Side-chain requirements for an antibody against an Apple domain of plasma kallikrein

This site on an Apple domain of human plasma kallikrein posed a mixed chemical problem. A helix and the neighboring strands presented aliphatic and aromatic side chains among polar and charged ones, while the domain's C-terminal tail offered backbone groups for hydrogen bonding. A binder had to cover the nonpolar surface without stranding the polar groups.

Target sequence: CHMNIFQHLAFSDVDVARVLTPDAFVCRTICTYHPNCLFFTFYTNVWKIESQRNVCLLKTSESGTPSSSTPQENTISGYSLLTC

Starting antibody Fv: VH: QVQLVESGGGVVRPGRSLRLSCAASGFTFSKYGMNWVRQAPGKGLEWVAYIKKDGSSKYYRDSVKGRFTISRDDSKNTLYLQMNSLRTEDTAVYYCARGHSISIDESGKLDLESVWGLGTTVTVSS VL: DIVMTQSPLSLSVTPGEPASISCRSSQSLLDEDGGLFPDWYLQKPGHSPQLLIYLISLRASGVPDRFSGSGSGTEYTLKISRVEAEDVGVYYCMQHRIHRATFGQGTKLEIK

Folding the sequences together gives this model.
Amino acid sequence: CHMNIFQHLAFSDVDVARVLTPDAFVCRTICTYHPNCLFFTFYTNVWKIESQRNVCLLKTSESGTPSSSTPQENTISGYSLLTC
Amino acid sequence: QVQLVESGGGVVRPGRSLRLSCAASGFTFSKYGMNWVRQAPGKGLEWVAYIKKDGSSKYYRDSVKGRFTISRDDSKNTLYLQMNSLRTEDTAVYYCARGHSISIDESGKLDLESVWGLGTTVTVSS
Amino acid sequence: DIVMTQSPLSLSVTPGEPASISCRSSQSLLDEDGGLFPDWYLQKPGHSPQLLIYLISLRASGVPDRFSGSGSGTEYTLKISRVEAEDVGVYYCMQHRIHRATFGQGTKLEIK
């Protein structure tokens, strides 16, 4: 069970879906209940590309964990809570 | 069509046992955690037990812990509740309910599927 | 366990008038440590519960737009802008944090 939220960190794995959410906690809840989501990256309301603000990127990988992560301003990342 | 059908309810005296079954159809049973929820006559809903999709973990309300056992047989698409040492306060309609799942369509629209059975009645009386 | 407390426990409403049901949780449902948003259910007489609202404010498929949900932290509200006869039944708020669901006591809605 991985409850941490990571500020200024982006995962680069494949998106299984994208949805607009008001914040990262709603993004995490959707990831938790989405059947294929294992982790997520959320673009905040000050993200550099205006059309991508508040986008919740629901992600998966073959290994079950993020394959890479990158420091990235104005992003928030975390994990599905399904296993908690 | 997605469906849950409970069976095994009846009238029994205190101290006896019953086994409830919930037959699932129309979806891949092994992909979902499953719940039992009960409702005493004229009362509200009360969660009873939950089992994870792989059967690894089982959770119970305190008042039934040690007396009730939730289990699943994925080869038969069936959820079970073994109820031992029944008490009059266990009298209720028992529902099975599938764990929540959110789908997202191509336009980003969310939908949450909630699936409940019709219930089976357990009456514990002397 | 997280206790969900509903008020009122009973409502009698004239058709076409609004109704409001509140639900208070014993702990915040939105905290950083795994807050999961509450749902609202309607149980019509003689039926299984049906989902109305999830993620605080999202309507389930087929639910009329006269139903709305709101709230944050420990305080959540279901509103019906204009009550119709088909809305009678018992309304429950529910949380399902960490696989252990708990329901509010229920609010019975009747037509006056």

All structures and outcomes were computed rather than measured, so every effect on binding should be read as a prediction. Residues were numbered sequentially along each chain, not by an antibody scheme, and those marked heavy or light belong to the binder.

At the start, heavy His100, Ile102, Ile104 and Leu110 of CDR-H3 covered target Ala17, Val19, Ile30, Tyr33 and His34. The light chain lay against the target helix around Thr29 and reached the tail at Leu82 and Cys84. This design was the first baseline, and only a higher-ranking variant replaced a baseline.

Trial 1. Changing heavy His100 to Asn and light Leu36 to Gln was predicted to diminish binding. The original residues had rested against target Tyr33 and Thr29, respectively. Polar amides may have replaced that packing poorly, but the variant could not be placed reliably on the target, so its contacts were unknown.

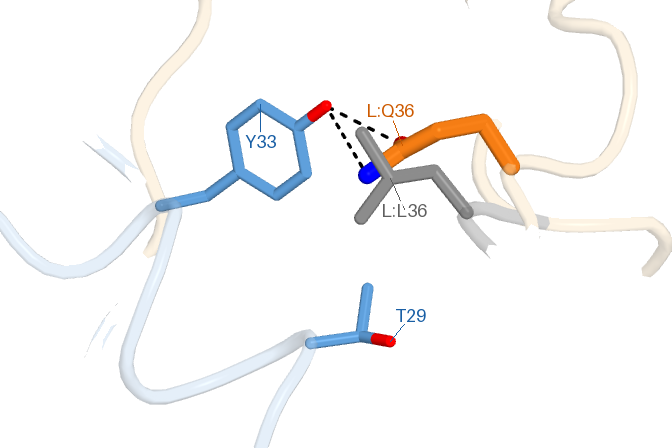
Light Leu36 to Gln beside target Thr29 and Tyr33, with the old side chain gray, the new one orange and target residues blue. Throughout, dashed lines are the polar contacts of just the one model drawn; the text follows the consensus of the predictions, so the two can differ.

Trial 2. Light Asp33 to Tyr, combined with light Phe37 to His, ranked lower. The aspartate had only grazed target Met3 and Arg28, whereas the phenylalanine had covered target Phe25, Val26 and Thr29. No dependable arrangement emerged, leaving the loss of that hydrophobic ring a plausible but unproven cause.

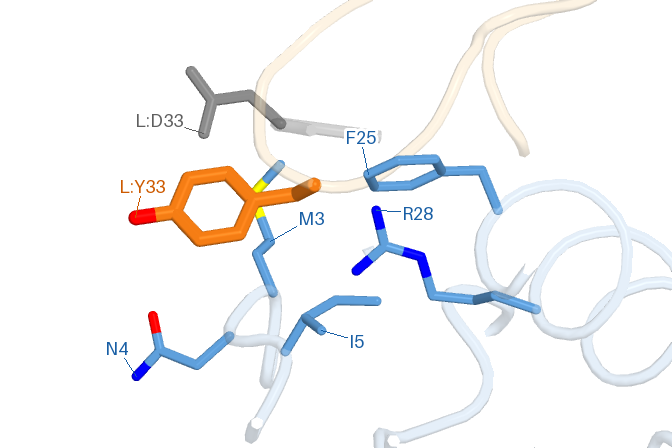
Light Asp33 to Tyr near target Met3, Phe25 and Arg28.

Trial 3. Heavy Ile104 to Thr and light Asp33 to Trp together diminished predicted binding. The isoleucine had sat against target Ala17, Val19 and His34, a largely nonpolar patch that might disfavor a hydroxyl. The bulky tryptophan could equally have been responsible, and the modeled complex was too uncertain to decide.

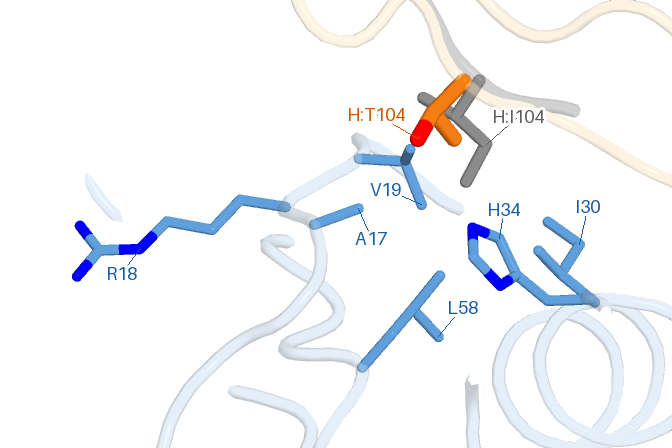
Heavy Ile104 to Thr among target Ala17, Val19, His34 and Leu58.

Trial 4. The variant with light Gly35 to Asp and light Leu36 to Pro ranked lower. The glycine had skimmed target Arg28 and Thr29, and the leucine had leaned on that threonine. Removing a flexible residue and adding a rigid one may have distorted CDR-L1, although no trustworthy structure was available to show this.

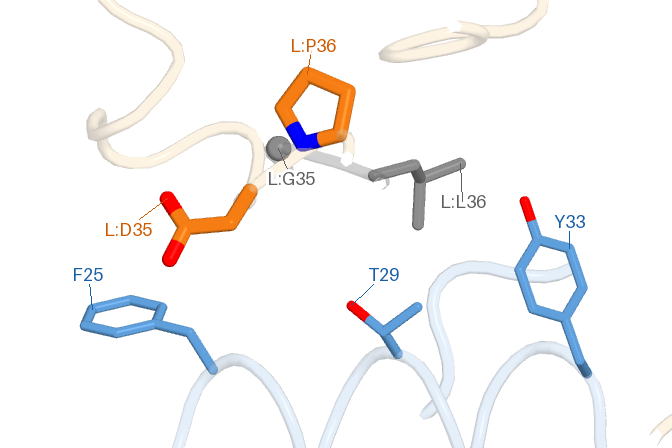
Light Gly35 to Asp and Leu36 to Pro near target Phe25, Thr29 and Tyr33.

Trial 5. Heavy His100 to Lys with light Gly35 to Arg was predicted to boost binding greatly, and both edits entered the baseline. Lysine, whose methylene chain and charge can suit an aromatic ring, kept the packing against target Tyr33, while the arginine merely brushed target Thr29. Heavy Ile104 gained contact with target Leu58, and light His96 stopped packing against target Tyr33. These modest shifts neither explained the size of the gain nor assigned it to one edit.

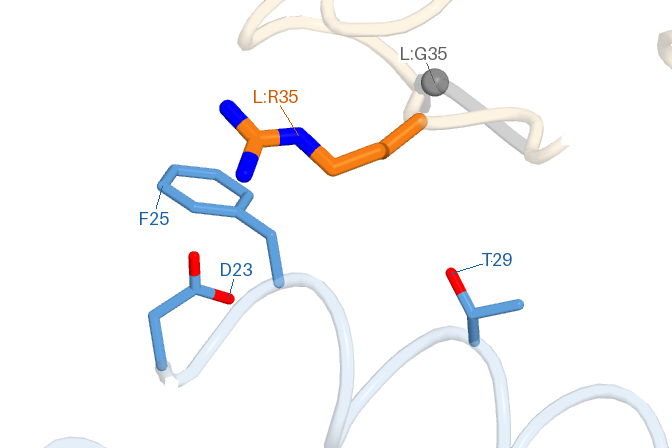
Light Gly35 to Arg near target Asp23, Phe25 and Thr29.

Trial 6. Light Leu58 to Tyr ranked higher and was carried forward. This CDR-L2 leucine had made no lasting contact, whereas tyrosine just reached target Pro22 and Val26, and light His96 returned to target Tyr33. The longer aromatic side chain may have extended coverage over a nonpolar rim.

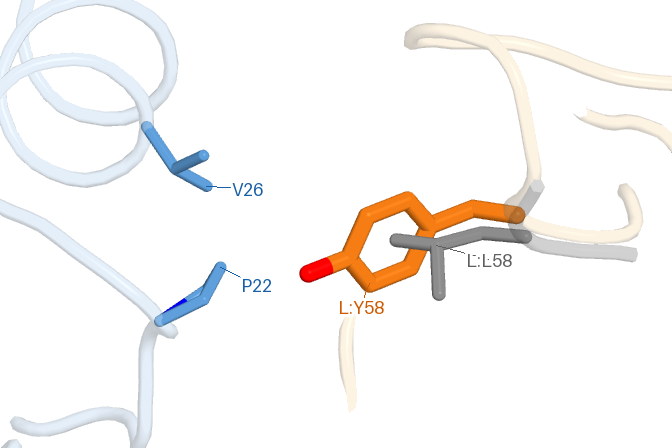
Light Leu58 to Tyr beside target Pro22 and Val26.

Trial 7. Light His96 to Met left the ranking about level and was not retained. Methionine gave up the contact with target Tyr33, and several contacts with the target's tail disappeared. Light Asp33 meanwhile gained a salt bridge to target Arg28 and packing against target Phe25, which perhaps compensated.

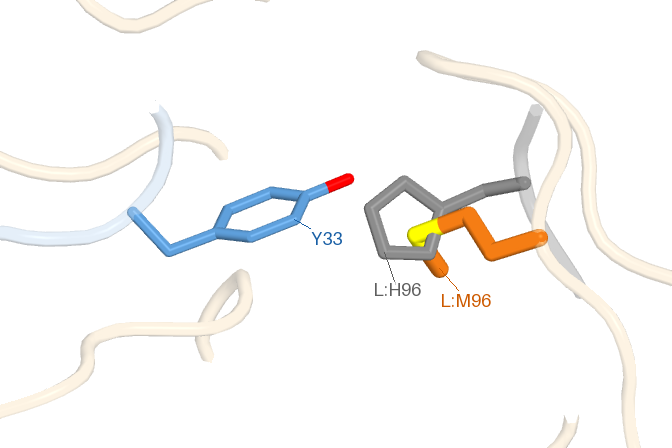
Light His96 to Met beside target Tyr33.

Trial 8. Reverting heavy Lys100 to His and light Arg35 to Gly was predicted to diminish binding. In the current baseline, the arginine lay against target Leu81 and hydrogen-bonded to its backbone; glycine did neither. Histidine still met target Tyr33, and new heavy-chain contacts with target Cys84 apparently fell short of compensating. The result supported the lysine and arginine as a pair without separating them.

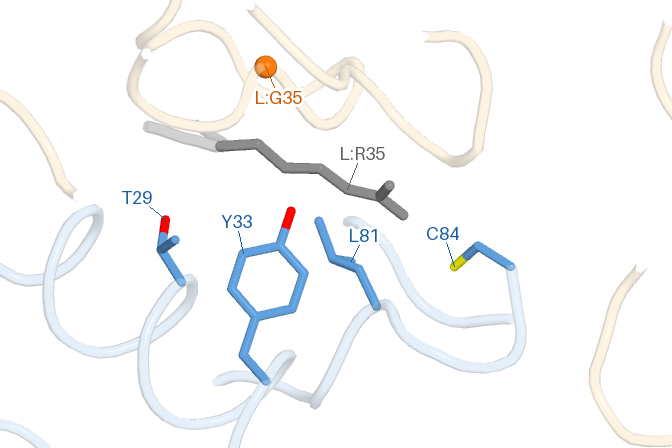
Light Arg35 to Gly near target Thr29, Tyr33, Leu81 and Cys84.

Trial 9. Heavy Lys100 to Gln with light Glu32 to Ser ranked lower. Glutamine stayed against target Tyr33 but lacked the charge, and serine lost a backbone hydrogen bond to target Arg28. Light Arg35 also gave up its bond to target Leu81 and approached target Arg28, where repulsion between like charges may have contributed.

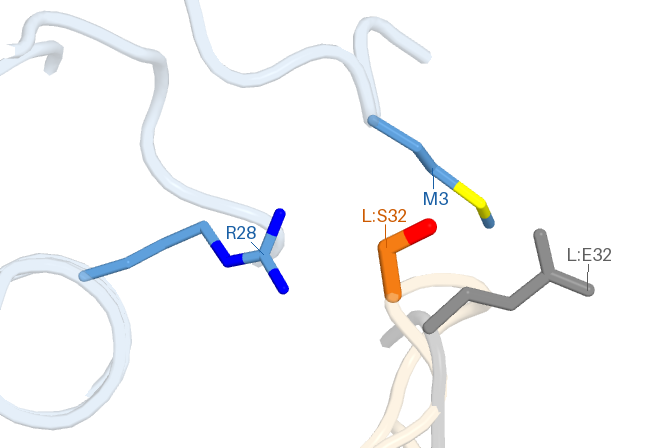
Light Glu32 to Ser near target Met3 and Arg28.

Trial 10. On its own, light Ile98 to Pro diminished predicted binding. Isoleucine had no persistent contact and proline scarcely reached target Cys84, suggesting an indirect effect through loop shape. Light Arg35 exchanged target Leu81 for target Phe25 and a salt bridge to target Asp23, while light His96 lost its packing against target Tyr33.

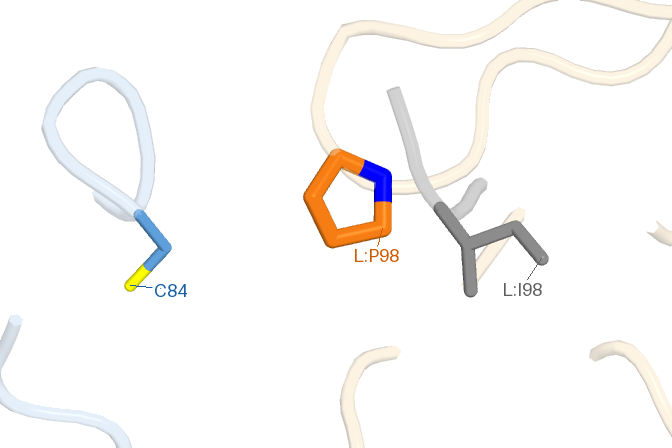
Light Ile98 to Pro beside target Cys84.

Trial 11. Light Arg35 to Tyr and light His99 to Tyr left predicted binding essentially unchanged, so the baseline stood. Light Tyr35 lost the hold on target Leu81, but light Tyr99 hydrogen-bonded to the backbone of target Leu81 and Leu82, where histidine had bonded to target Cys84. One grip on the tail seemed to substitute for another.

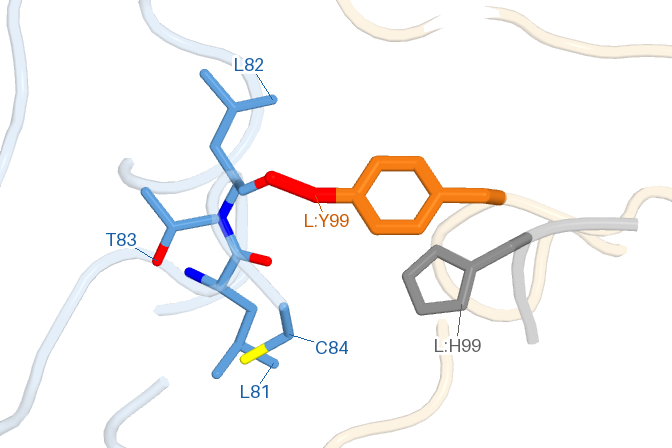
Light His99 to Tyr along target Leu81, Leu82, Thr83 and Cys84.

Trial 12. Light Glu32 to Asp, together with light Leu36 to Thr, ranked lower. Aspartate kept the charge but lost the backbone hydrogen bond to target Arg28, and threonine lost leucine's packing against target Val26 and Thr29. Light Arg35 also left target Leu81, suggesting that one or both shorter side chains had unsettled CDR-L1.

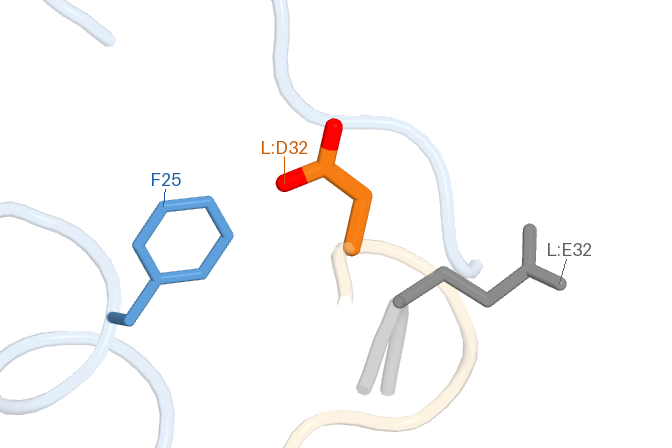
Light Glu32 to Asp beside target Phe25.

Trial 13. Heavy Ile104 to Val with light Ile98 to Pro was predicted to boost binding, and both joined the baseline. Valine kept contact with target Ala17 and His34 but released Val19 and Leu58, while proline again grazed target Cys84. Because proline alone had ranked lower on the same baseline, valine probably supplied the gain, at least in this combination. The reduced packing did not explain why.

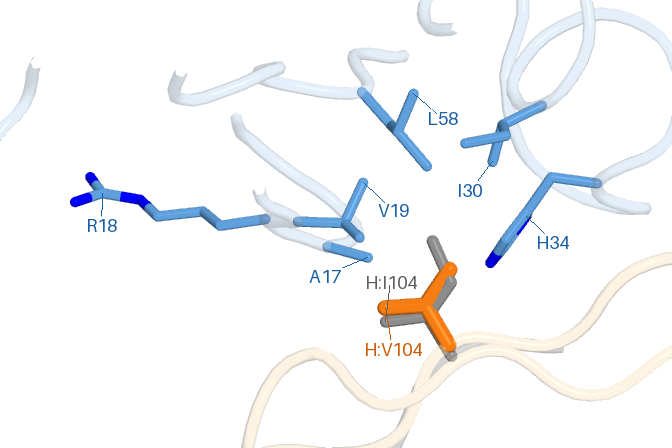
Heavy Ile104 to Val among target Ala17, Val19, His34 and Leu58.

Trial 14. On the new baseline, light Arg35 to Tyr and light His99 to Tyr ranked about the same and were not kept. This time light Tyr35 preserved the bond to the target Leu81 backbone and nestled against target Thr32 and Leu81. Light Tyr99 bonded to the backbone of target Leu82 instead of Cys84, so the tail remained engaged, which may explain the tie.

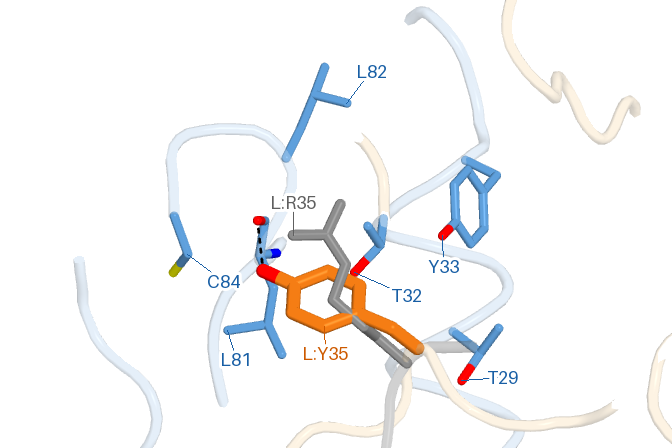
Light Arg35 to Tyr near target Thr32, Tyr33 and Leu81.

Trial 15. Light His99 to Phe made little difference to predicted binding, and histidine stayed. Lacking polar ring atoms, phenylalanine lost the hydrogen bond to the target Cys84 backbone and only skirted the tail. Heavy Lys52 bonded to that backbone instead, possibly offsetting the loss.

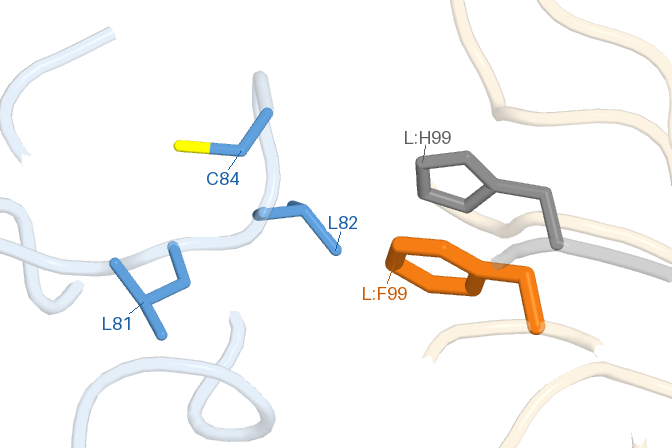
Light His99 to Phe near target Leu81, Leu82 and Cys84.

Trial 16. Heavy Lys100 to His with light Arg35 to Asp ranked lower. Histidine maintained contact with target Tyr33, while aspartate traded the bond to target Leu81 for a salt bridge with target Arg28 and contacts with target Phe25 and Thr29. These attractive-looking interactions apparently did not make up for removing the lysine, the arginine or both.

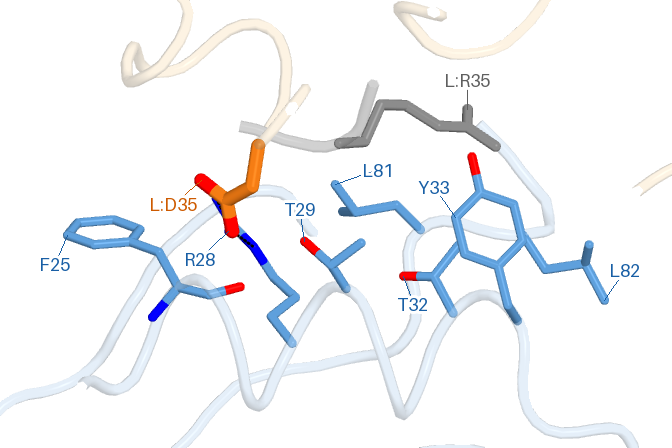
Light Arg35 to Asp near target Phe25, Arg28, Thr29 and Leu81.

The best design was that of trial 13, which ranked far higher than the start and had a confidently predicted interface. It carried heavy His100 to Lys and Ile104 to Val, with light Gly35 to Arg, Leu58 to Tyr and Ile98 to Pro.

Final sequence: VH: QVQLVESGGGVVRPGRSLRLSCAASGFTFSKYGMNWVRQAPGKGLEWVAYIKKDGSSKYYRDSVKGRFTISRDDSKNTLYLQMNSLRTEDTAVYYCARGKSISVDESGKLDLESVWGLGTTVTVSS VL: DIVMTQSPLSLSVTPGEPASISCRSSQSLLDEDGRLFPDWYLQKPGHSPQLLIYLISYRASGVPDRFSGSGSGTEYTLKISRVEAEDVGVYYCMQHRPHRATFGQGTKLEIK

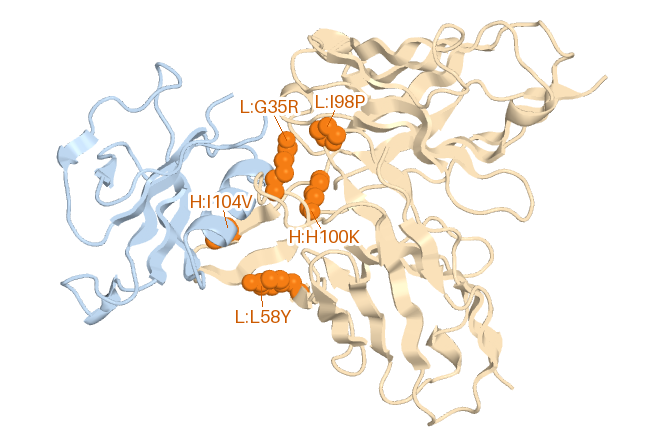
The final complex, with the target pale blue, the binder pale orange and side chains that differ from the start as orange spheres.

Overall, the predictions favored an aliphatic CDR-H3 surface, with heavy Ile102, Val104 and Leu110 covering target Ala17, Val19, Ile30, Tyr33 and His34. Heavy Ile102 also shared a backbone hydrogen bond with target Tyr33, although neither it nor heavy Leu110 was varied. Lysine appeared preferable at heavy position 100, against that same tyrosine, but was never tested alone. At the rim, light position 58 favored tyrosine over leucine.

Along the target's tail, the predictions favored a long hydrogen-bond donor at light position 35, either arginine or, alongside light Tyr99, tyrosine. Heavy Lys52 and Lys53 supported this region, and light position 99 accepted histidine or phenylalanine as well. The edits to avoid, with the caution that each came paired with another, were acidic residues at light position 35, shorter ones at light position 32, and polar replacements for heavy Ile104, light Leu36 or light Phe37. New salt bridges that came at the expense of tail contacts never accompanied a higher ranking.